Q: The target is the FAD assembly factor SdhE from Kangiella.

Target sequence: MTDEQLKKLHWASRRGMLELDVVLIPYLEEEACQFDDAKSAEYATFLEQDDPDLYAWIMGYETPKPEFEGFVIAIKEFINKKIK

Starting nanobody, numbered sequentially along its chain: EVQLVESGGGLVQPGGSLRLSCAASGVTSSFYVMGWFRQAPGKGREFVATHLSLGDYGRTNYADSVKGRFTISRDNAGNSVYLQMNSLRAEDTAVYYCLFLEVLFDGGIRMPRYWGQGTQVTVSS

Predicted structure:
């Protein structure tokens, strides 16, 4: 991805909601920053979703929209790996 | 359970400095955030600063009202966080609360929050 795309993803990952910031910022810096241009565009669309939806999907309270299920699974696996 | 002990509050003149400390015990996760919130009389609890530590990434974040005056840090060895407060103003008067947010994975993600009892900071001439 381009430097401009990465800057946009960094900005979009800072939600101001602590529970989202604590997962989205490290995920971008360690995993999502490596996406190709197509996957980066899909991830940008994921980050455009509302904070309550992202929170509920990541915490497992609600089933994510099908197009975002892959990202939610990957974020959960990233967290699990970082803990152990 | 995580337990937090804050210290370092007090009375100081405008333009003065204070250093707050928060020691965490009972920490079992290597994935957590420590930080500071404050509450002035008659107001809600407001964000001041956080320190996220995760692998090689250290991220600090500050409320706009304290940028350039306050610095959050943590010790290298432990689960303590500090808030260095410089150029204090009357509007900084509040009870300052230490926050600990733990990230756990036990069949699903859990993010319990822990709060200290608070330490009073008063900026008055």

A: All structures and binding effects here are computed rather than measured.

Q: The first candidate is S53L+L54I+F105V. In the binder's CDR2, S53 makes no consistent contact and L54 rests on target P26 and K82; in CDR3, F105 lies against target K76 and N80. Does predicted binding get worse or better?

A: Most likely neither, so the starting design remains the parent sequence. Binder L53 stays uninvolved, I54 keeps only target K82, and V105 trades target K76 for I83 while retaining N80. An aromatic ring seems dispensable at 105.

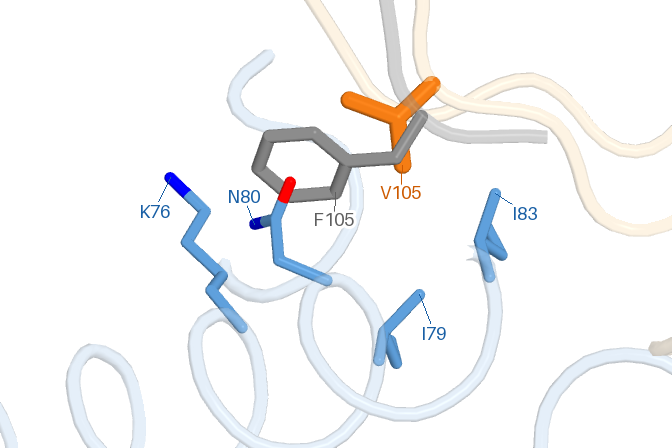
F105V near target K76, I79, N80 and I83, with the old side chain gray, the new one orange and target residues blue. Here and below, any dashes link polar atoms that lie close in one sampled model; the description keeps to bonds found in a majority of the models.

Q: In Y32N+L54V+R59S, the binder's CDR1 residue Y32 has no regular partner, L54 touches target P26 and K82, and CDR2's R59 forms a salt bridge with target E29. Is that a gain, a loss or neutral?

A: A predicted gain, and this becomes the parent sequence. Binder V54 keeps both contacts, while N32 grazes target V22 and S59 grazes target R14. Elsewhere, packing appears against target R14, L18 and V23, which may outweigh the lost salt bridge.

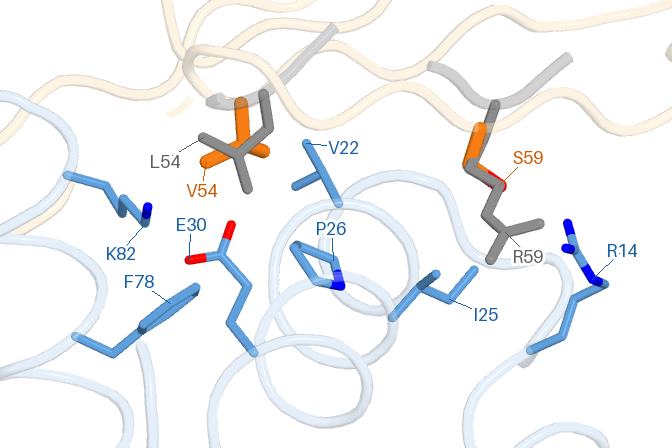
L54V and R59S with target R14, I25, P26 and K82.

Q: F31Q+L104P+F105A changes binder F31, nestled against target V22, V23, I79, K82 and I83; L104, which brushes target I83; and F105, on target N80. An upgrade or a downgrade?

A: A large predicted downgrade, with no reliable binding arrangement. Polar glutamine may suit that greasy patch poorly, or proline may distort CDR3.

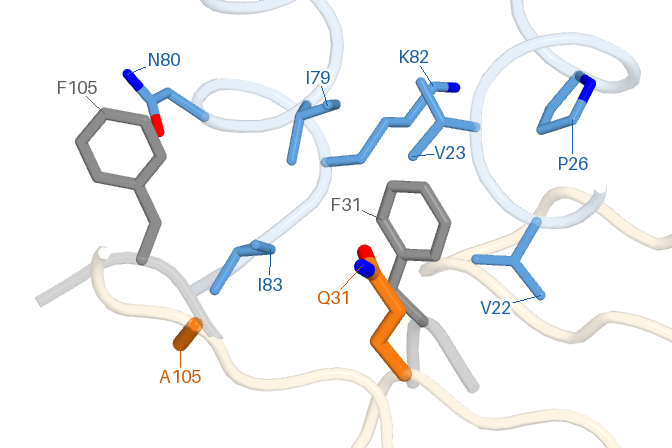
F31Q and F105A with target V22, V23, I79, N80 and I83.

Q: Assume Y57W+I109M+M111E is introduced. Binder Y57 in CDR2 covers target I25, P26 and E29. In CDR3, I109 meets target I58, M59 and I79, and M111 meets target E19, V22 and M59. Is binding predicted to drop?

A: Yes, sharply, and the new contacts are too uncertain to describe. One plausible cause is the glutamate, which puts a negative charge beside target E19 and two nonpolar residues.

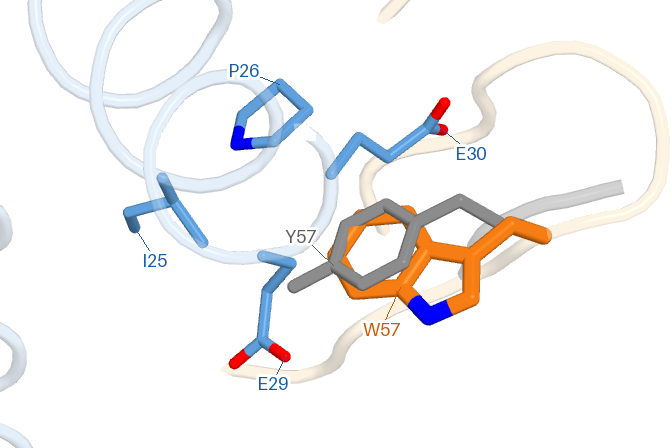
Y57W laid onto the parent's pose, with target I25, P26, E29 and E30.

Q: L99W+L101I alters two CDR3 leucines that press on target L18, with binder L101 also reaching target E19. Tell me plainly whether it helps or harms.

A: It harms predicted binding badly. Binder W99 still meets target L18, but I101 only skims it and leaves target E19. Isoleucine branches closer to the backbone and may fit less well, though the tryptophan's bulk could contribute.

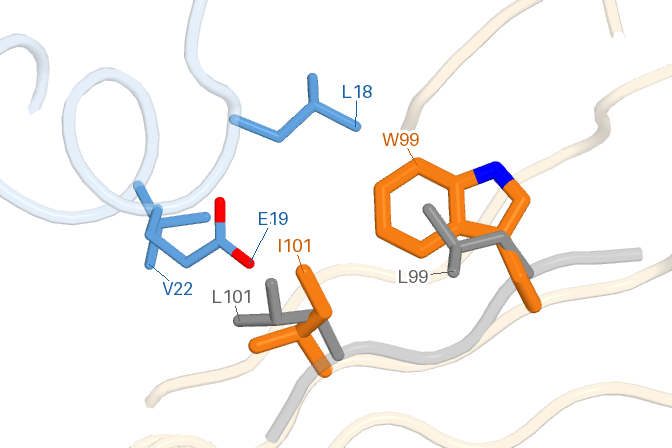
L99W and L101I with target L18, E19 and V22.

Q: F31A+F105V removes two binder rings, F31 from target V22, V23, I79, K82 and I83, and F105 from target N80. Is binding expected to get worse or better?

A: Better, most likely, and both mutations join the parent sequence. Binder A31 touches just target I83, and V105 touches target N80 and I83. Some packing on target L18 and I58 goes, but binder S30 gains a hydrogen bond to the target's K82 backbone, and packing appears on target D21. Smaller side chains may let the loops settle closer.

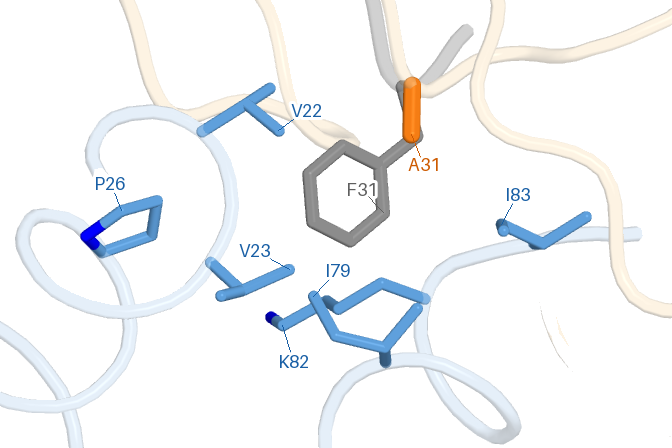
F31A with target V22, V23, I79, K82 and I83.

Q: In S30N+G58T, binder S30 makes that backbone hydrogen bond, while G58 in CDR2 has no lasting contact. Would you label it gain, loss or neutral?

A: Neutral, by prediction, so the parent sequence stands. Binder N30 preserves the bond to target K82, and T58 finds no partner. Asparagine can donate a hydrogen bond as serine does, which probably explains the tolerance.

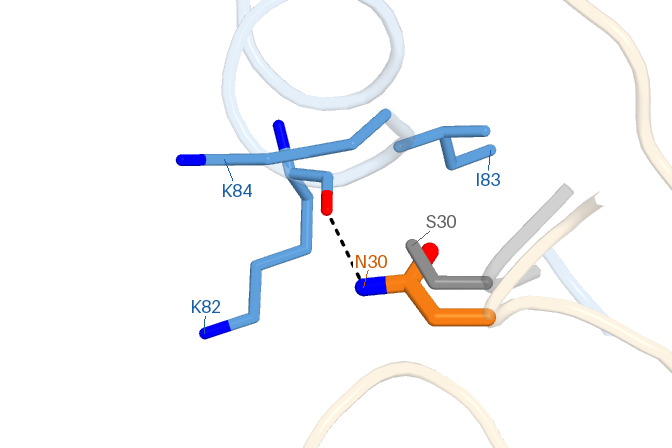
S30N with target K82, I83 and K84.

Q: S30D+R113Y replaces the same serine, bonded to target K82, and the CDR3 arginine that forms a salt bridge with target E19. Is it an upgrade or a downgrade?

A: A computed downgrade. Binder D30 hardly reaches target K82, while Y113 lies against target E19 and hydrogen-bonds to it. Aspartate lacks serine's donor group and tyrosine lacks arginine's charge; either could matter.

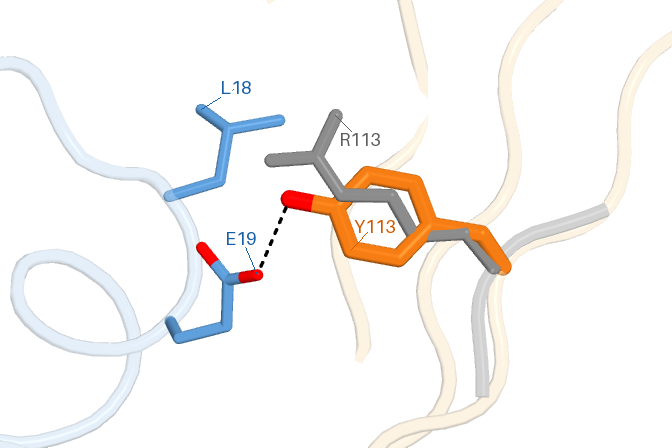
R113Y with target L18 and E19.

Q: Suppose the binder carries N32K+Y57Q+R113D. Its N32 grazes target V22, Y57 lies across target I25, P26 and E29, and R113 pairs with target E19. Is binding predicted to fall?

A: Yes, steeply, and the binder cannot be placed with confidence. Aspartate would be expected to repel target E19, and losing the tyrosine ring may add to the cost.

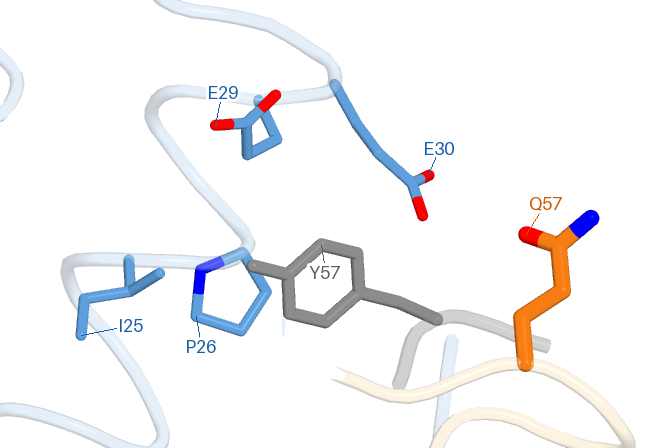
Y57Q laid onto the parent's pose, with target I25, P26, E29 and E30.

Q: With S30D+R110H+R113I, the binder residues replaced are S30, bonded to target K82; R110, brushing target M59; and R113, paired with target E19. Does it help or harm?

A: It is predicted to harm binding. Binder H110 still brushes target M59, but D30 only skims target K82 and I83, and I113 scarcely meets target E19. A new hydrogen bond from binder S59 to target R14 apparently cannot offset the two lost polar links.

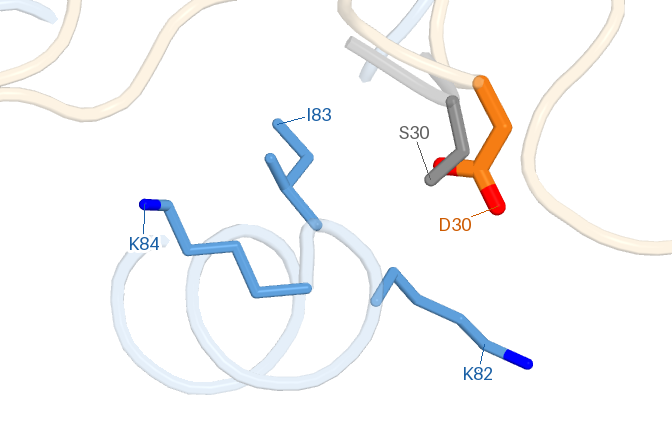
S30D with target K82, I83 and K84.

Q: L101Y+I109V changes binder L101, seated on target L18 and E19, and I109, now against target M59 and K76. Does modelled binding get worse or better?

A: Much worse, most likely. No dependable pose emerges, so contacts cannot explain it. Tyrosine may be too large for the leucine's place, while valine shortens the reach at 109.

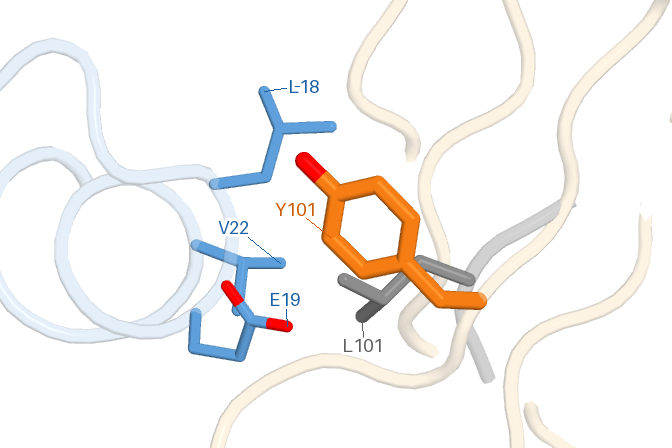
L101Y laid onto the parent's pose, with target L18, E19 and V22.

Q: V103I+R110I+R113Q lies wholly in CDR3. Binder V103 contacts target V22 and I83, R110 grazes target M59, and R113 bridges to target E19. Gain, loss or neutral?

A: A large predicted loss. Both isoleucines retain the old contacts, but binder Q113 hardly reaches target E19, and binder V33 comes off target L18. The missing salt bridge is a likely contributor.

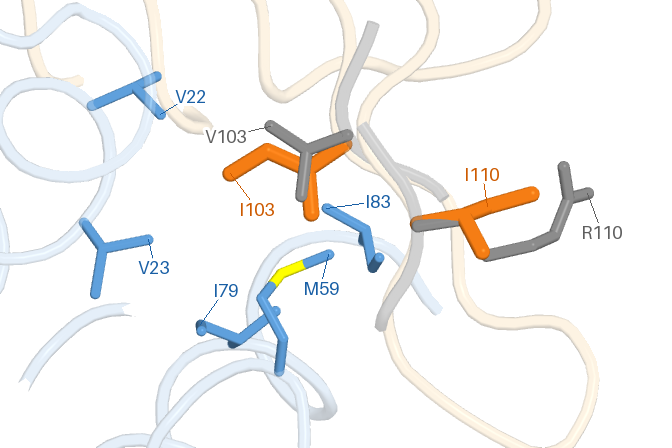
V103I and R110I with target V22, M59 and I83.

Q: In L52I+S53R+P112Y, binder L52 in CDR2 sits on target D21, V22 and P26, while S53 and CDR3's P112 have no stable target contact. Upgrade or downgrade?

A: A predicted upgrade, making this the parent sequence. Binder I52 keeps target D21 and V22, and neither R53 nor Y112 engages. Elsewhere, binder Y57, L99 and L101 pick up target E30, L18 and V22 respectively, although some other packing goes. The benefit may come indirectly through loop shape, but the contacts do not single out a cause.

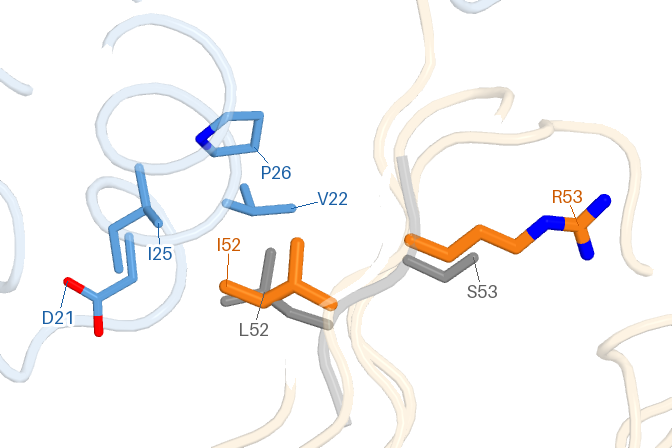
L52I and S53R with target D21, V22, I25 and P26.

Q: Assume V54I+Y57M+V103W is introduced. Binder V54 touches target P26 and K82, Y57 covers target P26, E29 and E30 with a hydrogen bond to E29, and V103 rests on target V22. Is binding predicted to drop?

A: Yes, greatly, leaving no trustworthy pose. Methionine lacks tyrosine's ring and hydroxyl, and tryptophan may crowd a site that suits valine.

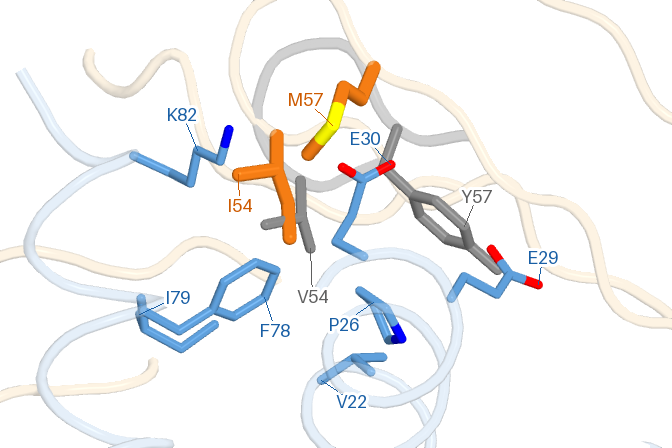
V54I and Y57M with target P26, E29, E30 and K82.

Q: S59R+L104W+R113L replaces binder S59 and L104, which lightly touch target I25 and I83 respectively, and R113, the partner of target E19. Plainly, does it help or harm?

A: It harms, according to the prediction. Binder R59 meets target I25 and regains the bridge to target E29, but approaches the positive target R14. Binder W104 stays peripheral and L113 loses contact. The restored bridge seems unable to make up for the lost one and the nearby like charge.

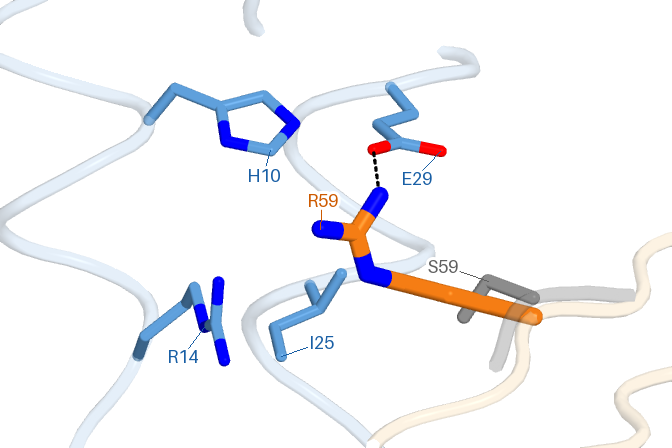
S59R with target H10, R14, I25 and E29.

Q: In S29T+S30T+L101F, binder S29 grazes target I83, S30 bonds to the target's K82 backbone, and L101 fits against target L18, E19 and V22. Is predicted binding worse or better?

A: Far worse, most likely. Each new residue keeps the old contacts, yet binder F37, I109 and M111 lose target L18, I79 and V22 respectively. The larger ring may push neighbouring residues away.

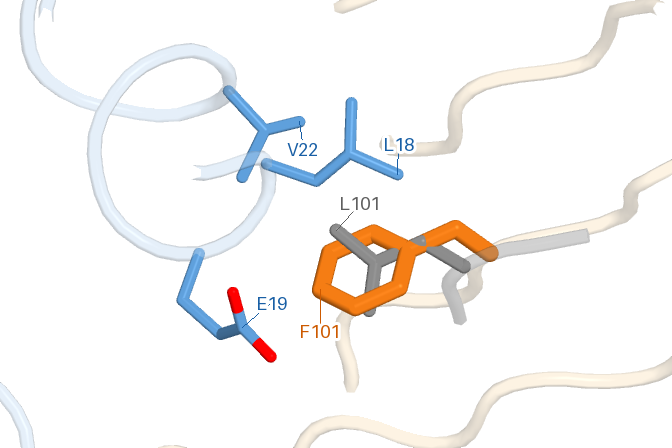
L101F with target L18, E19 and V22.

Q: For N32Y+R53L+V54L, binder N32 skims target V22, R53 has no regular partner, and V54 meets target P26 and K82. Is the label gain, loss or neutral?

A: A computed loss. Contacts at binder 32 and 53 are unchanged, while L54 adds target F78 and I79. Binder D56 pairs with target K82 but nears the like-charged target E30, and binder S30 loses its hydrogen bond. The larger side chains may shift the loops unfavorably.

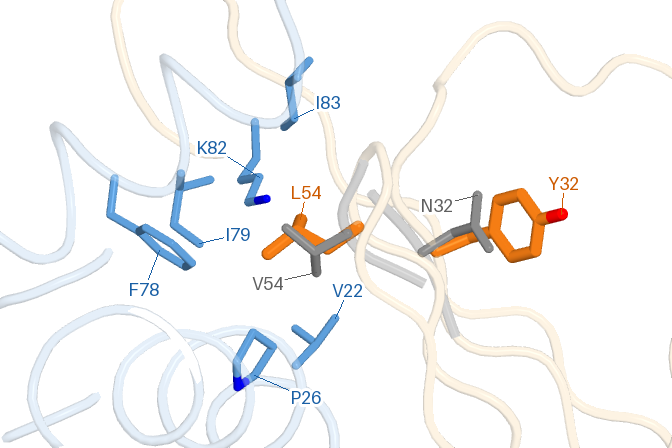
V54L and N32Y with target V22, P26, F78, I79 and K82.

Q: A31F+I52L+R110E changes binder A31, on target I83; I52, on target D21 and V22; and R110, just brushing target M59. An upgrade or a downgrade?

A: A large predicted downgrade. Binder F31 recovers its broad patch, L52 meets target V22 and I25, and E110 still brushes target M59. Binder S30 loses its bond to target K82, perhaps because the ring displaces CDR1, although the other mutations may share responsibility.

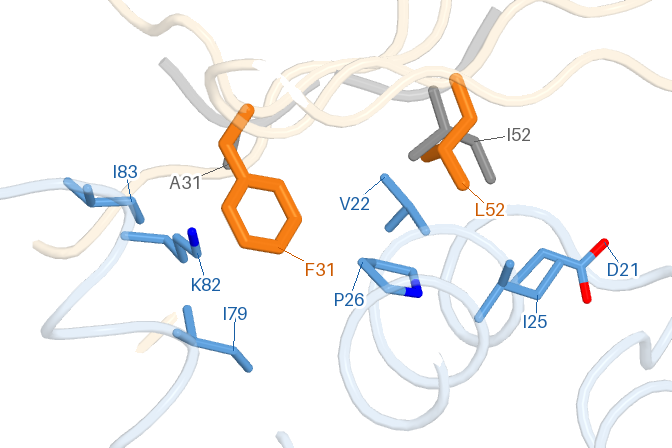
I52L and A31F with target D21, V22, I25, I79, K82 and I83.

Q: Which design comes out best overall?

A: The one carrying F31A+Y32N+L52I+S53R+L54V+R59S+F105V+P112Y. It is predicted to bind far better than the start, with a confidently modelled interface.

Its sequence: EVQLVESGGGLVQPGGSLRLSCAASGVTSSANVMGWFRQAPGKGREFVATHIRVGDYGSTNYADSVKGRFTISRDNAGNSVYLQMNSLRAEDTAVYYCLFLEVLVDGGIRMYRYWGQGTQVTVSS

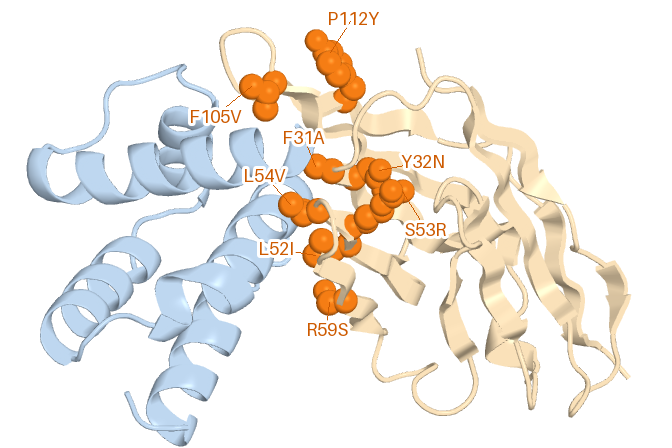
The final complex, with the target pale blue, the binder pale orange and side chains that differ from the start as orange spheres.

Q: What does this target want from a binder?

A: The predictions favor closely fitted nonpolar side chains around target L18 and V22, supplied by binder V33, F37, I52, L99, L101, V103 and M111. Binder A31, V54, V105 and I109 add small or aliphatic surfaces along the target helix spanning K76 to I83. Around that packing, they favor arginine at binder 113 for target E19, tyrosine at 57 for target P26, E29 and E30, and a hydrogen-bond donor at 30 for the target's K82 backbone.

They disfavor every candidate that replaces binder Y57, L101 or R113, as well as those with an acid at 30 or 111, added bulk at 103, or a return to F31 or L54. Since the mutations come in groups, these individual preferences are inferences. Overall, compact side chains that preserve the polar links tend to fare better in the predictions than larger ones that simply touch more of the target.